Q: What is the target, and where does the binder sit?

A: The target is centromere protein X from Daphnia. A 66-residue minibinder lays two helices and their connecting loop across a largely hydrophobic site of helices and loops. All structures and outcomes here are computed predictions, untested by experiment.

Q: The target sequence is: MDSYEDIFERKKSAVKFKEGLIHELMKMYTTNHKTKIGNEAVTAVNEIMLKFLNEVVWRAMNQAHNEGLNNVNLDNIEKILPQLLLDFA

The starting binder is: SKLEVLKEFYVQTAEHLEAQGDLFPIDPDVVERILLVMLGGAVSDEEVQEAARAGREEIERRRRAQ

Here is the predicted structure of the unmutated complex.
């Protein structure tokens, strides 16, 4: 029988942002449109953003589970965010 | 355009959450909060709300096309 953690680990590795989206997001943050954004940088940012998203979901699901809920709601997010942001700082 | 990029970010984030949360449904306003957190000061609440509205419409459109 697969544990909740095992199922989550398998699913998180199968889901990725499209590289084109990450490239466009990175362009939004540059003030010099002539700045070249290399493929390696796009991939690295993609991996960081995915790691953050997966951790948000993991912590929020655990919070909801510990509270006996059947869904992740906004309150679950708000409770885990302060520590999460410190951990990623 | 900025709205089109944000709409696609909403869609892909919702797809990530759906894939991770089929055992544990995730409320739509959670997706919006995540966008605000991940994009920080580069976007306003209003821009995220509009992107979310457009993104939800896009998801429905794709589902109906199936």
């Amino acid at each position: 029988m697969d544990s909740y953690e095992d199922i989550f680990e398998r699913k998180k590795s199968a889901v990725k942002f499209k590289e084109g989206l990450i490239h466009e997001l990175m362009k939004m943050y540059t003030t010099n449109h002539k700045t070249k954004i290399g493929n390696e940088a796009v991939t690295a940012v993609n991996e960081i953003m995915l790691k953050f998203l997966n951790e948000v979901v993991w912590r929020a699901m655990n919070q909801a589970h510990n509270e006996g809920l059947n869904n992740v709601n906004l309150d679950n997010i708000e409770k885990i965010l302060p520590q999460l942001l410190l951990d990623f700082a | 355009s900025k709205l089109e990029v944000l709409k696609e970010f909403y869609v892909q984030t919702a797809e990530h959450l759906e894939a991770q949360g089929d055992l544990f449904p995730i409320d739509p306003d959670v997706v919006e909060r995540i966008l605000l957190v991940m994009l920080g000061g580069a976007v306003s609440d209003e821009e995220v709300q509009e992107a979310a509205r457009a993104g939800r419409e896009e998801i429905e459109r794709r589902r109906r096309a199936q």

The first candidate changes Q to N at position 20 of the binder. What happens?

A: Binder Q20 rests against target F8 and V57. The modelled interaction is about the same, so the parent sequence, meaning the best design so far, stays. The shorter amide reaches only F8, suggesting that glutamine's contact with V57 adds little.

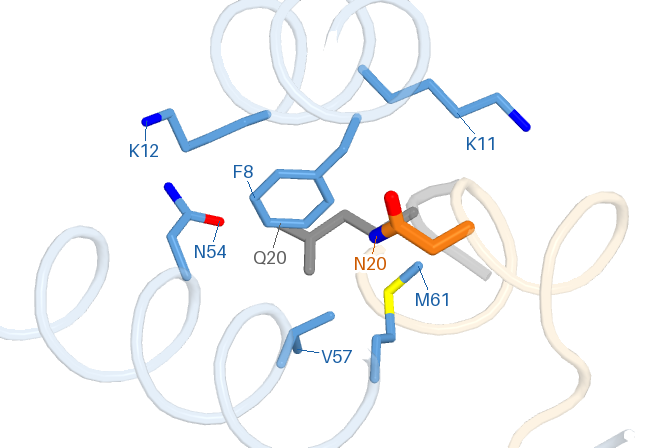
Q to N at position 20, with the old side chain gray, the new one orange, and target residues including F8 and V57 blue. The close-ups each come from a single predicted structure, whose polar contacts are dashed; only those that persist from model to model count as bonds in the text.

Q: What about V to T at position 5 with Q to M at position 20?

A: Binder V5 touches target E24, L25 and M28, while binder Q20 meets target F8 and V57. This is a predicted gain, and both substitutions enter the parent sequence. Threonine lets go of target M28, while methionine adds target K11 and K12. Its flexible nonpolar chain may fit better, though neither substitution is tested alone.

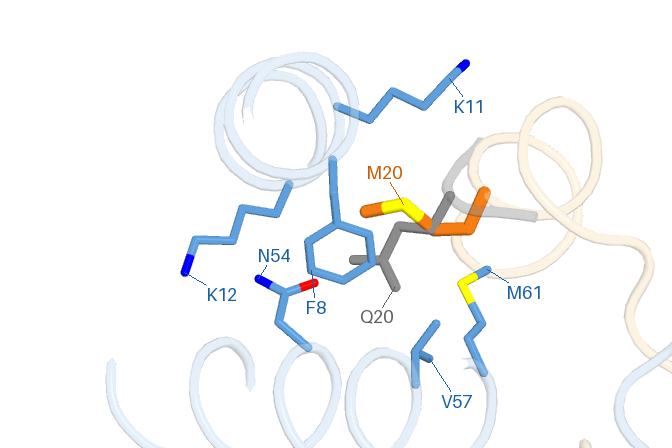
Q to M at position 20, with target F8, K11, K12 and V57.

Q: And E to K at position 8, M to E at position 20 and L to A at position 39?

A: Binder E8 touches target L21, the methionine spans target F8, K11, K12 and V57, and binder L39 has a backbone hydrogen bond to target Y29. The modelled interaction gets weaker. Lysine forms a salt bridge with target E24 and alanine keeps the backbone bond, but glutamate retains only K11. Lost hydrophobic packing is a plausible cause.

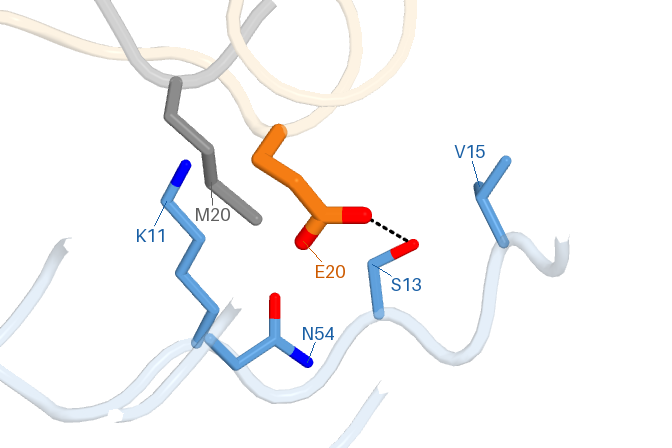
M to E at position 20, with the old binder overlaid on the new pose near target K11, V15 and N54.

Q: Take Q to F at position 12, M to I at position 20 and A to D at position 42.

A: Binder Q12 lies against target F17, K18 and L21, hydrogen bonding to the K18 backbone. Binder M20 occupies the patch around target F8, and binder A42 touches target Y29. The result is a predicted loss. Phenylalanine shifts to target V15, K16 and F17, isoleucine trades target K12 for M61, and aspartate stays on Y29. The missing hydrogen bond may contribute.

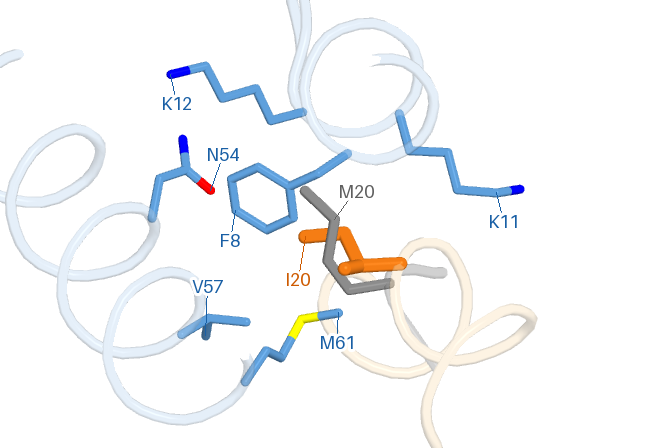
M to I at position 20, with target F8, K11, V57 and M61.

Q: How do I to L at position 26 and D to F at position 29 fare?

A: Binder I26 contacts target M61 and V72, and binder D29 contacts target L74. The prediction hardly moves, and neither is kept. Leucine holds only V72, and the ring merely grazes L74, so it probably buries little extra surface.

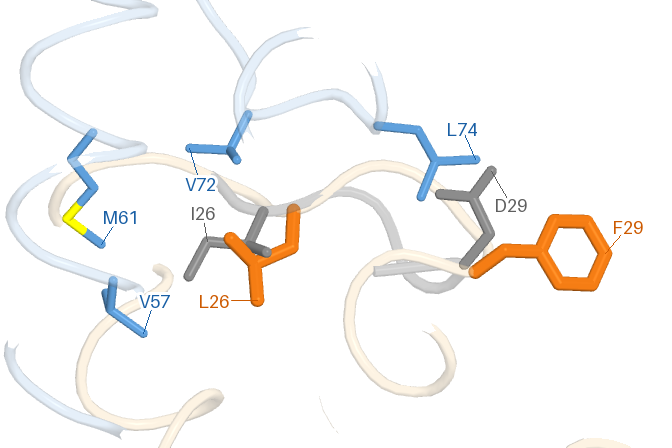
I to L at position 26 and D to F at position 29, with target M61, V72 and L74.

Q: What does M to R at position 38 do?

A: Binder M38 nestles among target M49, F52 and L53. The modelled interaction weakens. Arginine gains a backbone hydrogen bond to target Y29 as binder L39 loses its own, and keeps only F52 of the old packing. A charge likely suits this hydrophobic patch poorly.

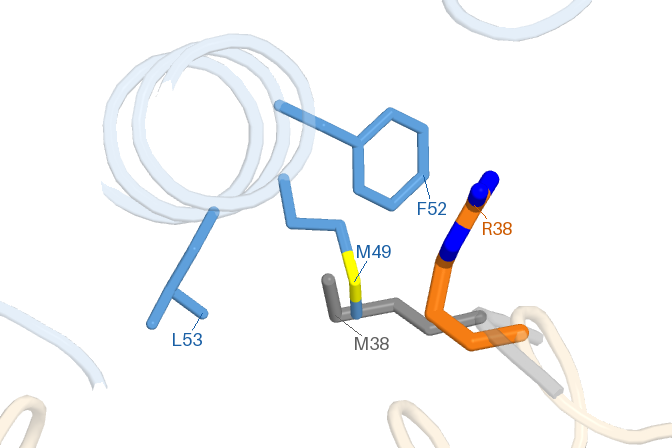
M to R at position 38, with target M49, F52 and L53.

Q: And L to E at position 6 with F to W at position 24?

A: Binder L6 touches target M28, and binder F24 sits among target M61, A64, H65 and N70 through V72. A predicted loss follows. Glutamate adds a hydrogen bond to target Y29, while tryptophan reaches target Y4 and L69 but leaves V72. Nearby binder residues also lose contacts, so the larger ring may displace the loop.

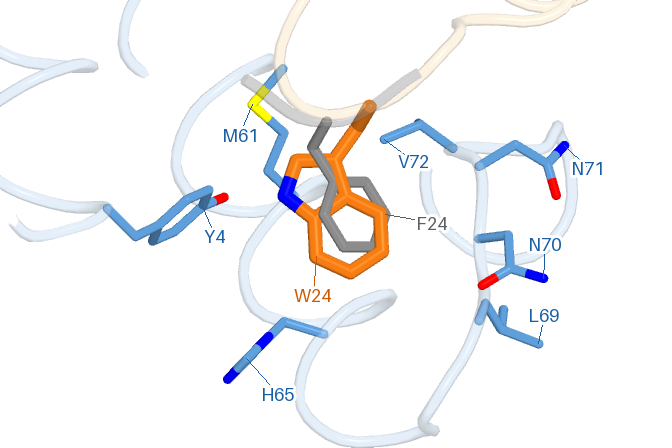
F to W at position 24, with target Y4, M61, H65, L69 and V72.

Q: What about F to W at position 9?

A: Binder F9 fills a pocket formed by target F17, L21, L25 and M49. The modelled interaction gets weaker. Tryptophan touches the same residues, so the contacts do not explain this, though it may be too bulky.

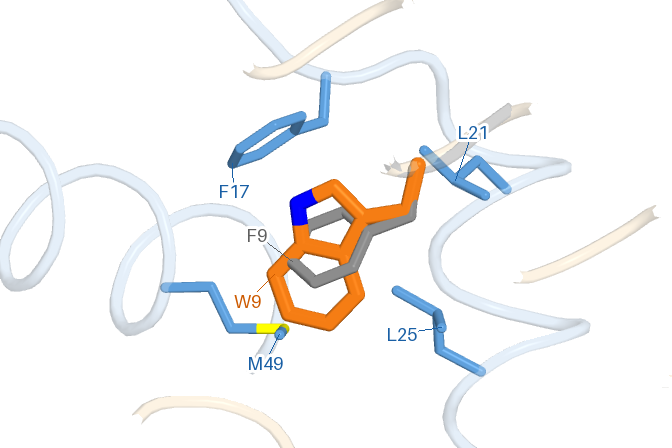
F to W at position 9, with target F17, L21, L25 and M49.

Q: Consider D to S at position 22, D to S at position 27 and R to M at position 33.

A: Binder D22 and R33 form salt bridges with target K11 and E78 respectively, and binder D27 hydrogen bonds to target N71 and V72. This candidate shows a predicted loss. Both bridges and the N71 bond disappear, although binder S22 hydrogen bonds to K11 and methionine lies against target L74, I77 and E78. The lost polar contacts may matter collectively.

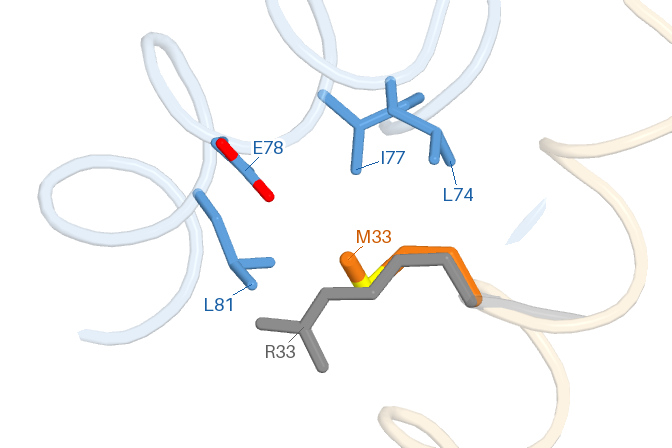
R to M at position 33, with target L74, I77, E78 and L81.

Q: What follows from F to D at position 9 and P to A at position 25?

A: Binder F9 occupies its hydrophobic pocket, and binder P25 pairs with the backbone of target V72. The modelled interaction gets much weaker. Alanine preserves the pairing, but aspartate touches only target L21. Replacing the pocket's ring with a small charged group is the likely cause.

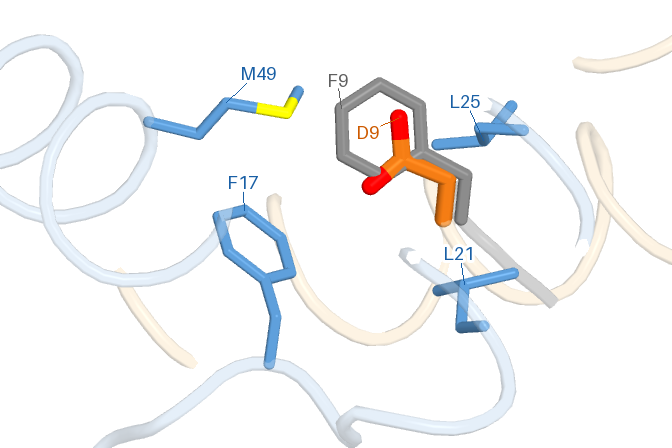
F to D at position 9, with target F17, L21, L25 and M49.

Q: And L to M at position 39?

A: Binder L39 bonds through its backbone to target Y29. Predicted binding is essentially unchanged, so leucine stays. Methionine keeps the bond and adds packing against target L25 and Y29, apparently to little effect.

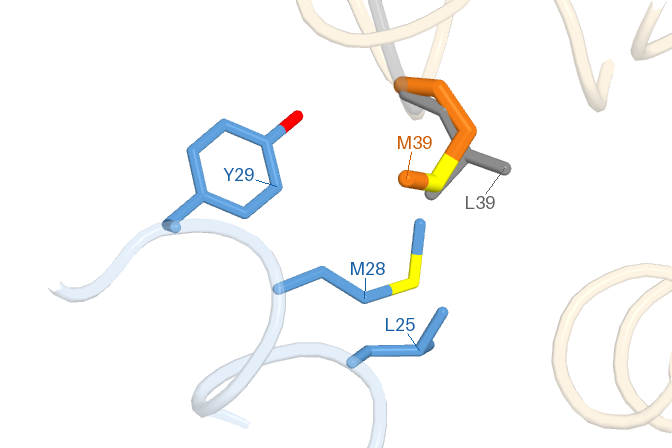
L to M at position 39, with target L25, M28 and Y29.

Q: How about T to K at position 5, F to M at position 9 and L to S at position 39?

A: Binder T5 touches target E24 and L25, the phenylalanine fills its pocket, and the leucine bonds to target Y29. Together the substitutions give a predicted loss. Lysine trades L25 for target M28, methionine keeps the pocket contacts, and serine only brushes Y29. Looser packing across this region may be responsible.

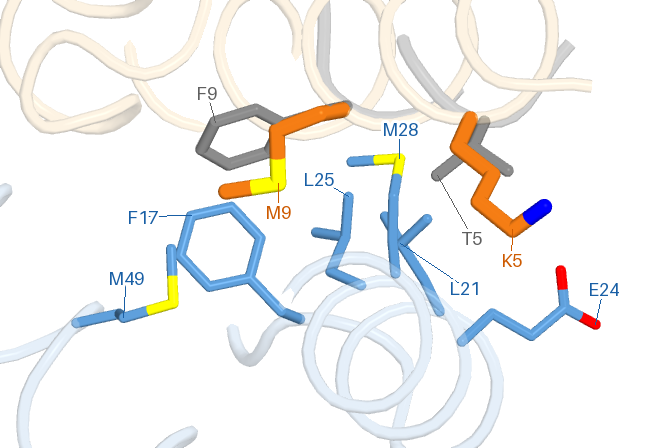
F to M at position 9 and T to K at position 5, with target F17, E24, L25 and M28.

Q: Take T to I at position 5, L to D at position 23 and V to E at position 30.

A: Binder T5 meets target E24 and L25, binder L23 covers target Y4, I7 and F8, and binder V30 lies against target V72 through L74 and I77. The predicted loss is large. Isoleucine adds target M28, and glutamate leaves V72 but bonds to the L74 backbone. Aspartate abandons the hydrophobic patch and takes over binder D22's salt bridge with target K11. Putting acids at nonpolar positions probably does the damage.

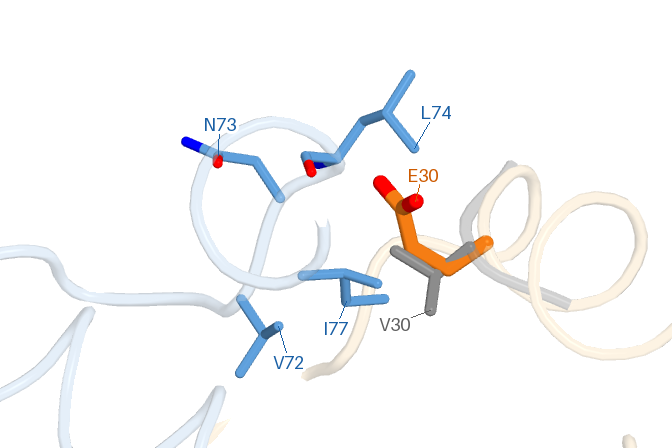
V to E at position 30, with target V72, N73, L74 and I77.

Q: What about D to W at position 27 with V to F at position 37?

A: Binder D27 bonds to target N71 and the V72 backbone, and binder V37 touches target F52 and L81. The modelled interaction weakens. Phenylalanine adds target L85, but tryptophan loses the backbone pairing, which may loosen the loop.

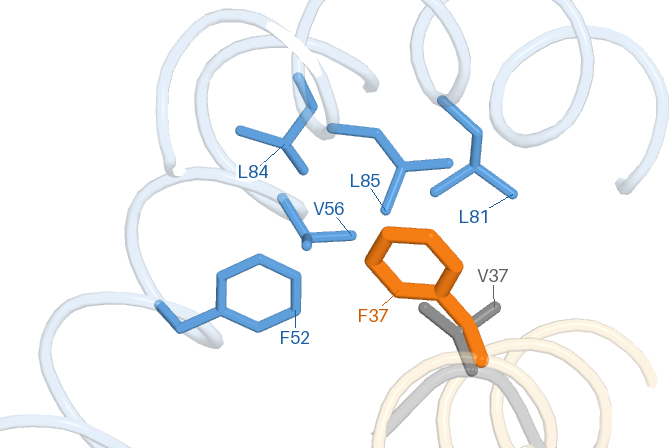
V to F at position 37, with target F52, L81 and L85.

Q: And F to L at position 24 with D to Y at position 27?

A: Binder F24 spans target M61, A64, H65 and the adjoining loop, where binder D27 makes its hydrogen bonds. This is a predicted loss. Tyrosine keeps those bonds, but leucine no longer reaches A64 or H65, suggesting that it underfills the site.

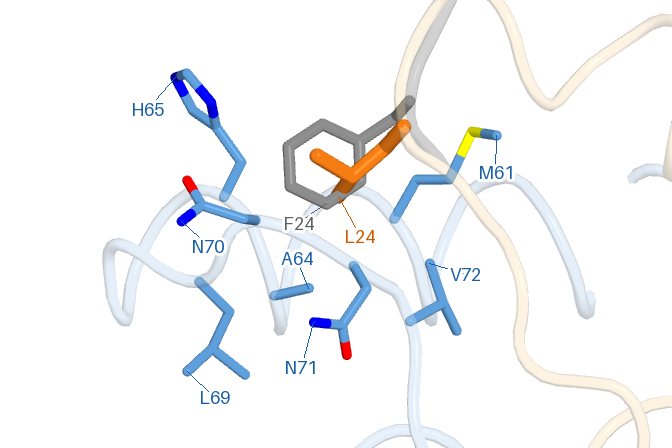
F to L at position 24, with target M61, A64, H65 and V72.

Q: What does A to V at position 19 do?

A: Binder A19 makes a backbone hydrogen bond to target K11. The modelled interaction gets stronger, and valine joins the parent sequence. It keeps the bond and reaches target V15, probably burying nonpolar surface that alanine leaves open.

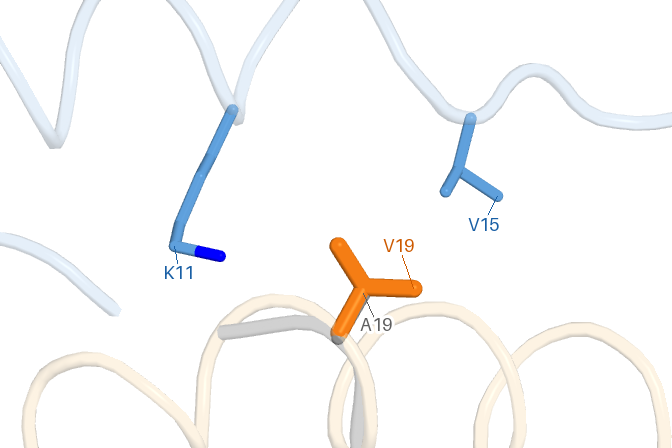
A to V at position 19, with target K11 and V15.

Q: Consider K to R at position 2, T to I at position 13 and A to G at position 42.

A: The old residues touch target M28, L53 and Y29 respectively. A predicted gain carries all three substitutions into the parent sequence. Arginine stays on M28, glycine scarcely meets Y29, and both isoleucine and binder M38 now contact target F17. Better packing around that ring may help, but the credit cannot be separated.

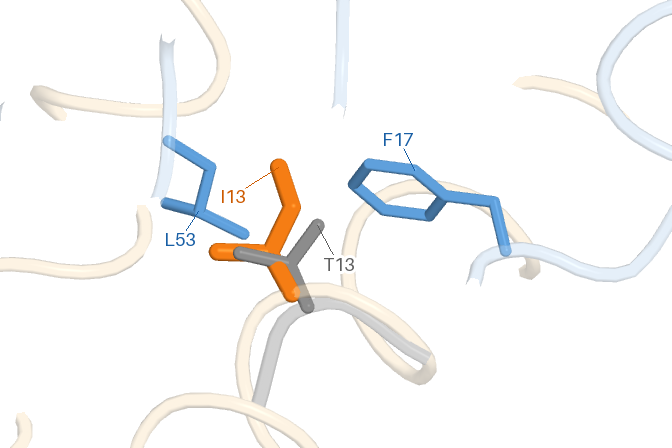
T to I at position 13, with target F17 and L53.

Q: How does R to L at position 33 fare?

A: Binder R33 rests on target L74 and forms a salt bridge with target E78. The modelled interaction holds level, and arginine stays. Leucine contacts target L74, I77 and L81, perhaps offsetting both the lost bridge and the contacts that binder D27 gives up.

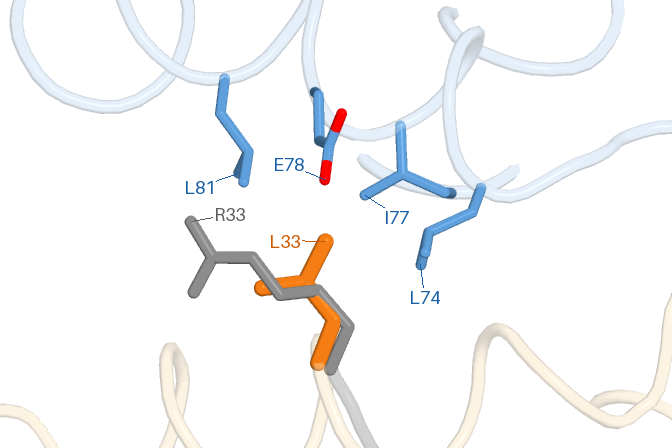
R to L at position 33, with target L74, I77, E78 and L81.

Q: And R to H at position 2, F to L at position 9 and V to A at position 43?

A: Binder R2 touches target M28, binder F9 fills its pocket, and binder V43 skims target M28 and Y29. There is no clear predicted change, so the parent sequence stands. Histidine keeps M28, alanine remains peripheral, and leucine retains the pocket contacts, suggesting that an aromatic ring is not essential there.

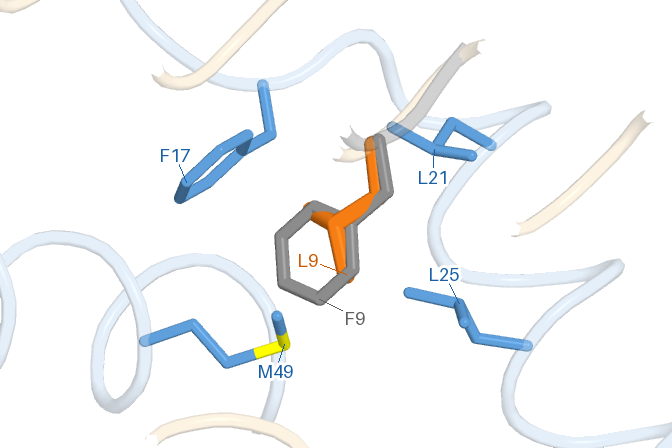
F to L at position 9, with target F17, L21, L25 and M49.

Q: Which design comes out best?

A: It combines K to R at position 2, V to T at position 5, T to I at position 13, A to V at position 19, Q to M at position 20 and A to G at position 42. Its modelled interaction is much stronger than the starting binder's, and its interface is confidently predicted.

Its sequence is: SRLETLKEFYVQIAEHLEVMGDLFPIDPDVVERILLVMLGGGVSDEEVQEAARAGREEIERRRRAQ

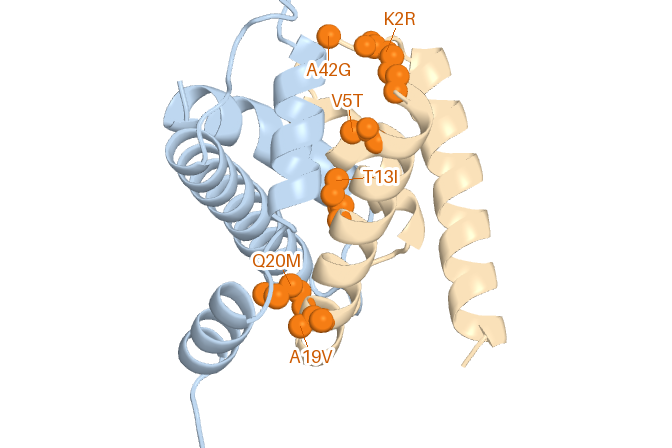
The final complex, with the target pale blue, the binder pale orange and side chains that differ from the start as orange spheres.

Q: What does this target want from a binder?

A: The predictions favor hydrophobic side chains of fitting size. On the binder's first helix, that means F, or perhaps L, at position 9 in the pocket by target F17, and V at position 19 against target V15. On the second, M at position 38 suits target M49, F52 and L53. Combined substitutions suggest, less firmly, keeping binder I13, M20, L23, F24, V30 and V37.

The favored designs also pair binder P25 and D27 with the backbone of target V72, and keep polar contacts from binder Q12 and D22, while the salt bridge at position 33 appears replaceable by packing. The predictions disfavor tryptophan at position 9, arginine at position 38 and candidates with acids at positions 9, 20, 23 or 30. Extra contacts alone do not ensure a predicted gain, especially when existing packing or backbone bonds are lost.